# A nanobody against an Lnb periplasmic domain

A tryptophan on a helix is the focus of this site on the target, an Lnb N-terminal periplasmic domain-containing protein from Pseudomonadota. Structures and outcomes here are computed, not measured, with each effect judged by scoring a predicted interface.

Target sequence: MALWRWPAAEPSNARDWLTEYARLPTVEWGEQGKVTLRNVRNFTYRTRDDYSPDWYDAEYDLNQAATVDVIASYWSGKSIAHLFLSFGFQDGRHLAISIETRRSRGQYFSTWRGFFNYYMLTYVVADERDLIGVRTDVRREQVYLYPVQIAAPTVRQLLLEYLRRIDQLSQRPEFYHTLSNNCTSNILRHAAAVSPAIRYHWRVLVSGYADRYVYDLGLLDNELPFEQLKQRSLIVRPPEAVIDADFSRQIRRVTA

Starting nanobody: QVQLVETGGGLVQAGGSLRLSCATSGFTSEIVAMGWYRQAPGKERELVASIILDVIIEYADSVKGRFTISRDNAKNTISLEMNSLKPDDTAVYYCNIVELENLGKENWGQGTQVTVSS

Predicted starting complex, target first:
Amino acid sequence: MALWRWPAAEPSNARDWLTEYARLPTVEWGEQGKVTLRNVRNFTYRTRDDYSPDWYDAEYDLNQAATVDVIASYWSGKSIAHLFLSFGFQDGRHLAISIETRRSRGQYFSTWRGFFNYYMLTYVVADERDLIGVRTDVRREQVYLYPVQIAAPTVRQLLLEYLRRIDQLSQRPEFYHTLSNNCTSNILRHAAAVSPAIRYHWRVLVSGYADRYVYDLGLLDNELPFEQLKQRSLIVRPPEAVIDADFSRQIRRVTA
Amino acid sequence: QVQLVETGGGLVQAGGSLRLSCATSGFTSEIVAMGWYRQAPGKERELVASIILDVIIEYADSVKGRFTISRDNAKNTISLEMNSLKPDDTAVYYCNIVELENLGKENWGQGTQVTVSS
């Protein structure tokens, strides 16, 4: 008997969320490709559990979306990566979007619990200083940045797919699921919307590194062997580095 | 039908060690996740360790660094090596698995009692 799970639980956007998830991103659709994103997260972390919350609103022109990077973050002692995307605009701004568990007070992340409708699915829309910087400079994870080799019109369509999904989830919440409704499954489903040859199956998670899978699809700098590309794609932070307004440029510097 | 048999429990003094074992059988599809829970009298059942997809290993904070979960695929067994045991580790320990064709279904055995004396 499944004594630790109440029957008839429904997805909900109305729970006692952790501060990190307290505000859902929202999309206000403008004309001619303009959108306003509300609640872009930009926390300043001092430690994993000590941070200064902040959100901002910003207008973007989707016609200026030009690049997308795959971010693969490996936490200590794990061989499985968390994947997310960062969209670059012609005006130099970046918008990072991470598909995660939405956790309430008293919930800790557990891959096991993701099988049992424990978490809501959420798209965290954030400044790179928050989503990437927390992982590189605070959590000290190994974080790789891979430019995706696709044309700007495809980048724009992919971002639009993400924004439509964000809008949908604000109205119809969904459970996170470790195999079927997680970061990798949603990234690949969005990719499939713009390239029908791409499709997700859960065995991607056991076949090795998820960034290797994206490479095998031909979407990264495939002129290099994957191991060489991965080594060159590691974000390297100098010991004296601080997370500041120049962060997005600093993490893209070639270090030889 | 899935069958889970936990063994290796017993009485041990604080600071001691135990190794729990879980024999699994009767599954009809690939096992994609497995875990150990414990339940002390009057308390809720607590997840203590898990292996997902043979590569993701996670522990509760209360046992991290002291407990080690492992799997022997050839023998269809799951083990929990417990070191530096504390009286607070006293509980009935249960293993569980997730089958690919029955995602979200929990399976429970009889459990094995671990008692840690001070």

That tryptophan, target W112, is surrounded by the binder's framework and CDRs and forms a hydrogen bond with binder Y37. The CDRs also cover target F115, F116, L179 and W202. Numbering is sequential along each chain, not by an antibody scheme. All edits are to the binder, and each mutant is made from and compared with the running best.

## The surfaces facing target W112 and W202

The mutant combining A33P in CDR1 with L53Q in CDR2 ranks far lower than the start. A33 lies against target W112 and F115, and L53 against target L179, W202, L205 and V206. The mutant cannot be placed reliably. Proline may distort the backbone and glutamine may suit the nonpolar patch poorly, but their effects cannot be separated.

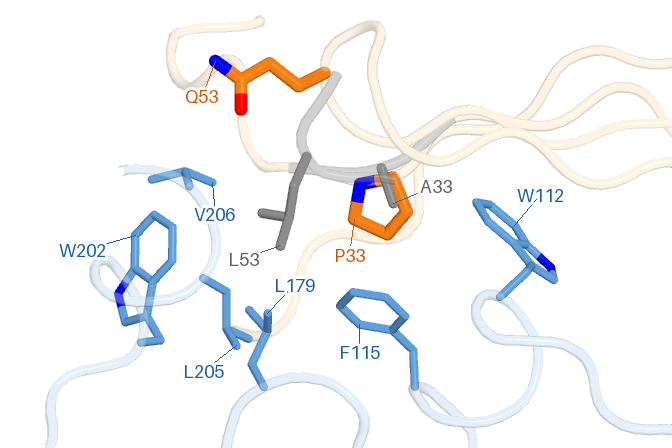
A33P and L53Q are overlaid on the earlier pose near target W112, F115, L179 and W202, with old side chains gray, new ones orange and target residues blue. These views use one predicted model apiece and draw its polar contacts as dashes; only those that persist from model to model count as bonds in the text.

With S50Y in CDR2, the nanobody is expected to be a much weaker binder. The small serine sits directly against target W112, and the tyrosine mutant has no dependable pose. There is probably too little room for another ring.

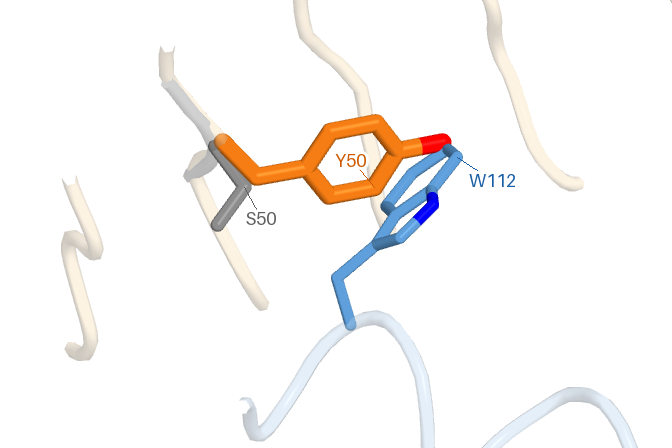
S50Y is overlaid on the earlier pose beside target W112.

Pairing L53I with I97G in CDR3 is expected to hurt, so the start remains the running best. L53 covers the patch around target W202, whereas I97 only grazes target W112. The new arrangement is uncertain, and either the altered branching or glycine's flexibility could be responsible.

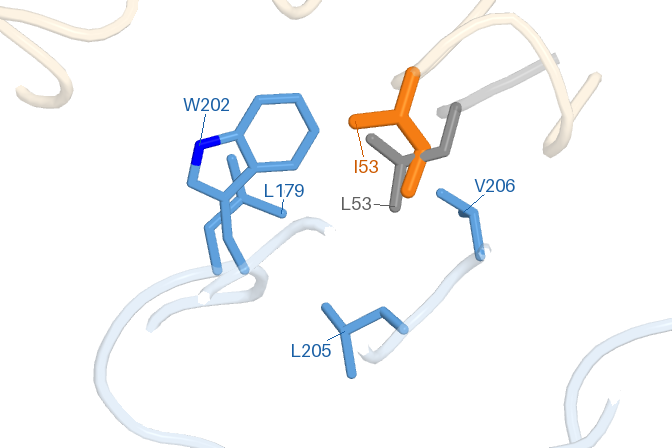
L53I is shown with target L179, W202, L205 and V206.

## CDR3 along target F115, F116 and H177

The modelled interaction gets stronger with L100A and E106M, and both edits are carried forward. A100 keeps the leucine's contact with target W202. M106 touches target F116, as the glutamate does, and also reaches target W4, while binder V32 gains target L179. Methionine plausibly suits these aromatic neighbours better than a charged group, although neither edit is tested alone.

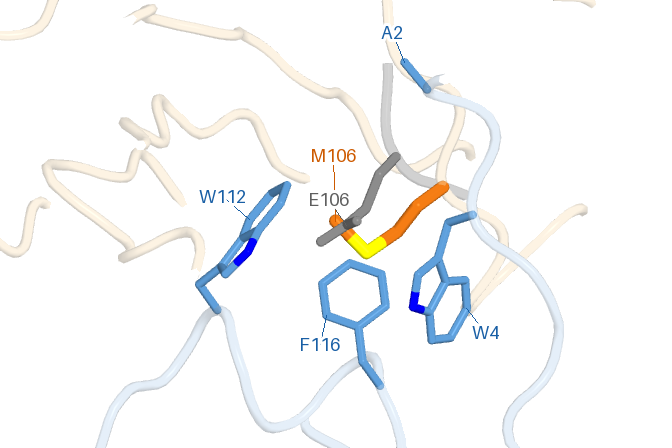
E106M is shown with target A2, W4, W112 and F116.

G104N is superior by the score and joins the running best. Glycine merely brushes target F115 and F116, whereas asparagine hydrogen-bonds to the backbone of F115, which may steady the loop. The backbone of binder L103 also gains a hydrogen bond to target H177, and M106 reaches target W112. Binder V32 and A100 lose contact with target F115 and W202, respectively.

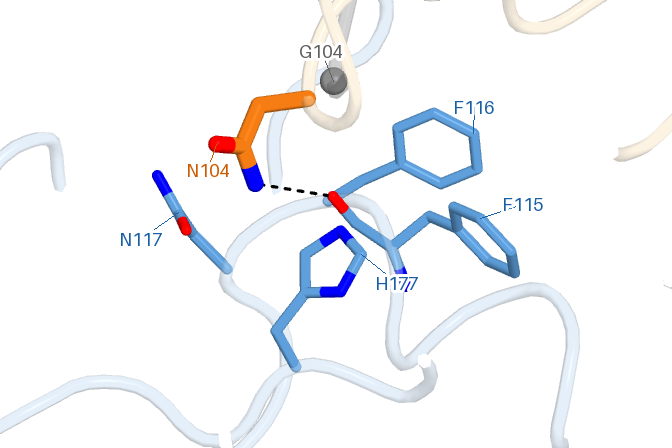
G104N is shown with target F115, F116, N117 and H177.

The mutant carrying V98A and M106G ranks lower and is set aside. V98 contacts target W112, F115 and F116, of which alanine keeps only F115. Glycine gives up the methionine's contacts with target W4, W112 and F116 and just skims target W6. Contacts shift both ways elsewhere, but thinner coverage of these rings is the likely cost.

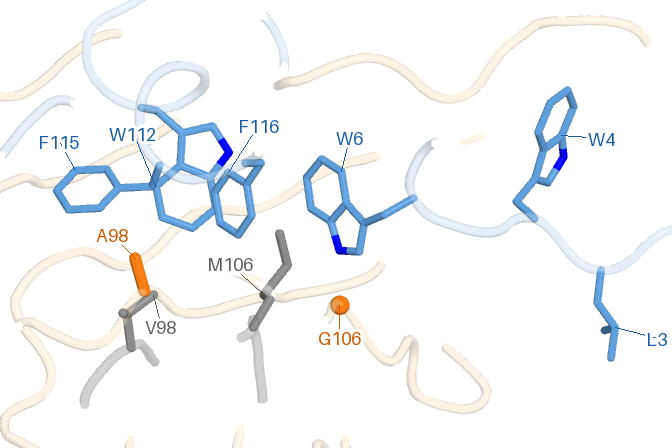
V98A and M106G are shown with target W4, W6, W112, F115 and F116.

L103N is expected to help, and it is kept. Leucine rests on target H177 and L179. Asparagine leaves L179 but retains the packing and backbone hydrogen bond with H177, adding a side-chain hydrogen bond to it. That bond may account for the gain, though binder V32 and A100 also recover target F115 and W202, and N104 loses its bond to the target backbone.

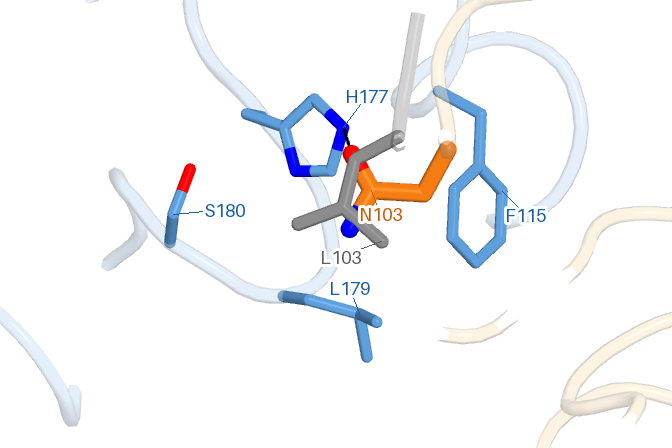
L103N is shown with target F115, H177, L179 and S180.

Together, V98I and A100Y weaken the modelled interaction and are dropped. I98 touches the same target rings as valine, and Y100 adds target L179 to the alanine's contact with W202. Binder N103 also meets target L179 but loses its backbone hydrogen bond to target H177, suggesting that the extra bulk displaces the loop.

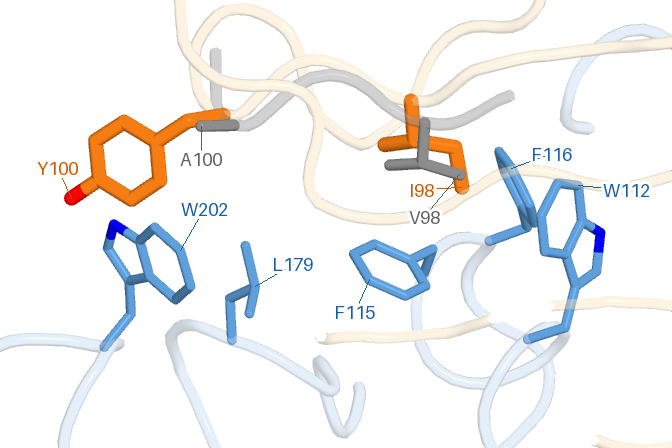
V98I and A100Y are shown with target W112, F115, F116, L179 and W202.

## Around target T111 and W112, and the flanking contacts

E58K in CDR2 with N103W is far inferior by the score. In the running best, E58 hydrogen-bonds to both the side chain and backbone of target T111, and N103 bonds to target H177. No reliable pose emerges for the mutant. Charge reversal could disrupt the former bonds, and a bulky ring the latter.

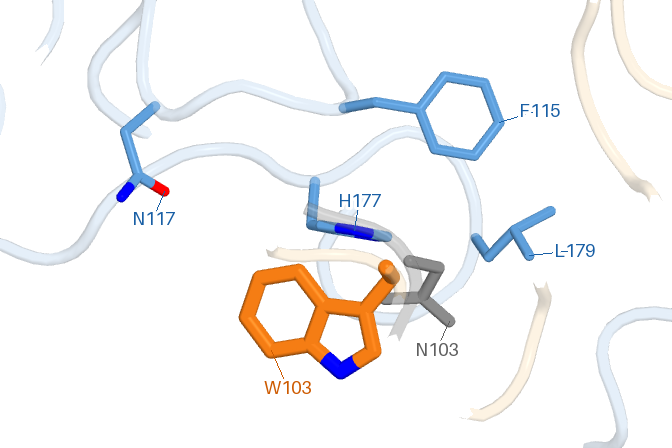
N103W is overlaid on the earlier pose near target F115, N117, H177 and L179.

A mutant with G35L in CDR1 and the reversion M106E is expected to be a much weaker binder. G35 lies at the edge of contact with target W112, and M106 rests on target F116; their replacements cannot be located with confidence. Because the starting design accommodates E106, crowding by leucine is a plausible contributor alongside the loss of methionine.

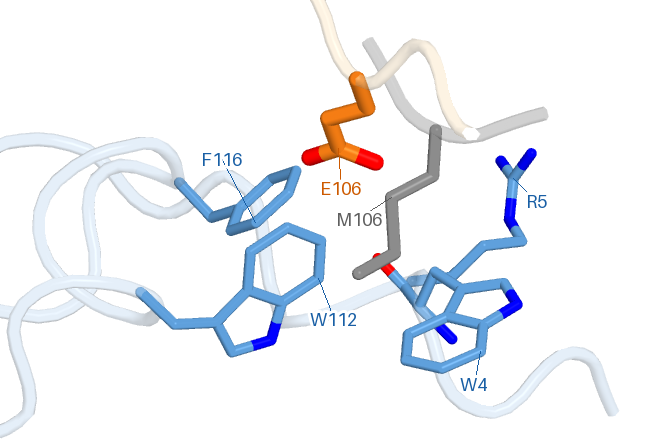
M106E is shown with target W4, R5, W112 and F116.

A33V alone ranks far lower. Alanine fits against target W112 and F115, and valine leaves the complex without a trustworthy pose. Consistent with the earlier proline mutant, this suggests a space that admits only a very small side chain.

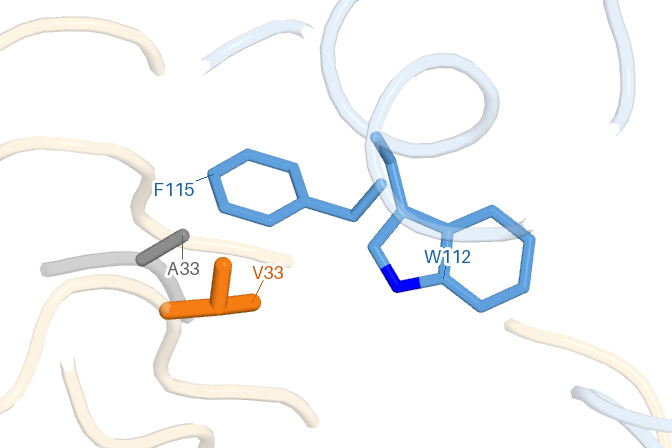
A33V is shown with target W112 and F115.

I57W in CDR2 leaves the modelled interaction essentially unchanged, so the L103N mutant is still the running best. Both isoleucine and tryptophan make only glancing contact with target K78. Neighbouring binder E58 gains hydrogen bonds to target S110 and the backbone of W112, without evident benefit.

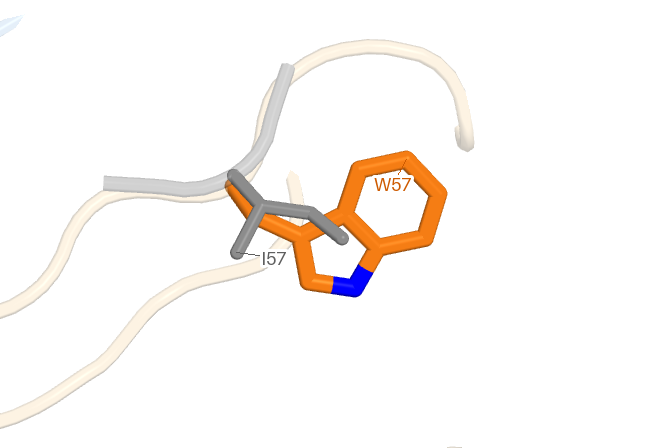
I57W is shown with no target residue close enough to be drawn.

The CDR3 mutant N96V, I97L and N103L is expected to be a stronger binder and becomes the running best. V96 contacts target W112, as the asparagine does, while L97 gives up the isoleucine's marginal touch there. L103 loses the side-chain hydrogen bond to target H177, keeps the backbone bond and packing, and reaches target W202. Elsewhere, binder V55 and I56 gain target V206 and E58 bonds to target S110, while V32, L53 and V98 each shed some packing. Valine may suit the tryptophan better than an amide does. Since asparagine outranks leucine at 103 in the earlier single edit, the gain cannot simply be assigned to this reversion.

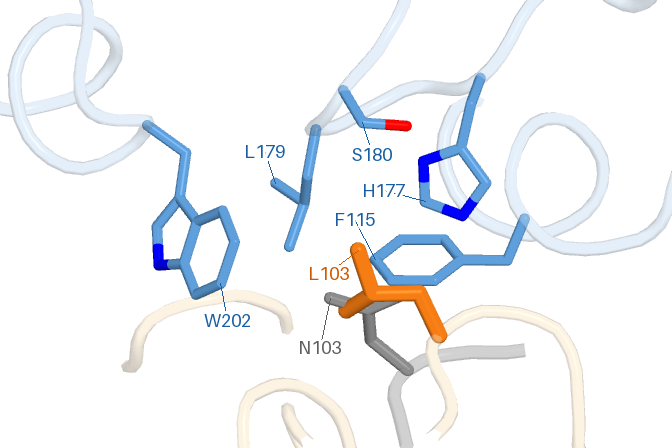
N103L is shown with target F115, H177, L179, S180 and W202.

Combining L53F with E58Q is expected to hurt greatly, and neither edit is kept. F53 touches target L179, W202 and V206, just as leucine does. Q58, however, loses the glutamate's hydrogen bonds to target S110 and T111 and scarcely reaches them. Binder V55 and I56 also leave target V206, and L103 leaves target W202. The lost bonds are a likely cause, though the larger ring may shift CDR2 as well.

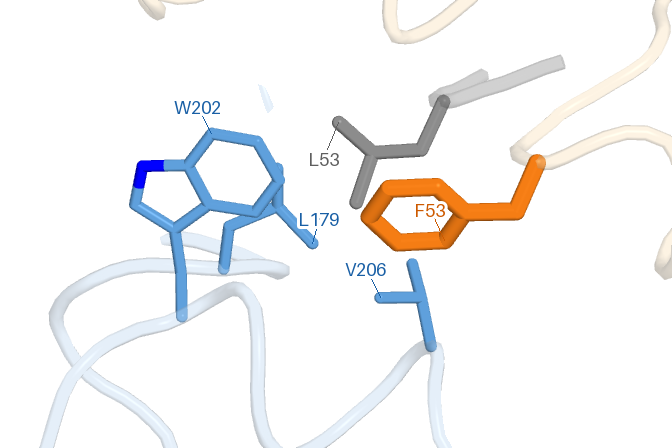
L53F is shown with target L179, W202 and V206.

## The whole interface

The best design overall carries N96V, I97L, L100A, G104N and E106M. It ranks far higher than the start, and its interface is predicted with confidence.

Final sequence: QVQLVETGGGLVQAGGSLRLSCATSGFTSEIVAMGWYRQAPGKERELVASIILDVIIEYADSVKGRFTISRDNAKNTISLEMNSLKPDDTAVYYCVLVEAENLNKMNWGQGTQVTVSS

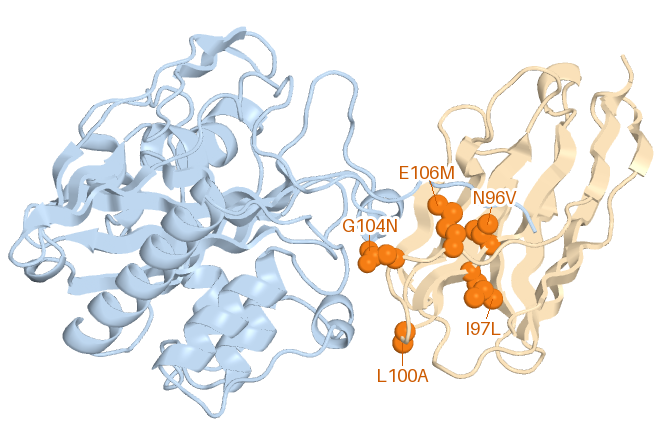
The final complex is shown with the target pale blue, the binder pale orange and the side chains that differ from the start as orange spheres.

The predictions favor a close, largely nonpolar fit around target W112, F115 and F116. Binder Y37, L47, I52, V96, V98 and M106 supply it, with small residues at 33 and 50. Binder V32, L53, V55, I56, A100 and L103 cover the patch formed by target L179, W202 and V206.

At the edges, the favored designs make polar contacts: glutamate at 58 with target S110 and T111, asparagine at 104 with the target F115 backbone, and the backbone at 103, whether leucine or asparagine, with target H177. Binder E30 keeps a salt bridge to target R203, though no edit tests it.

The clearest changes to avoid are larger side chains at 33 and 50. On the less direct evidence of combined edits, the predictions also disfavor replacing L53 or E58, enlarging G35, trimming 98 and 106 together, and adding bulk at both 98 and 100.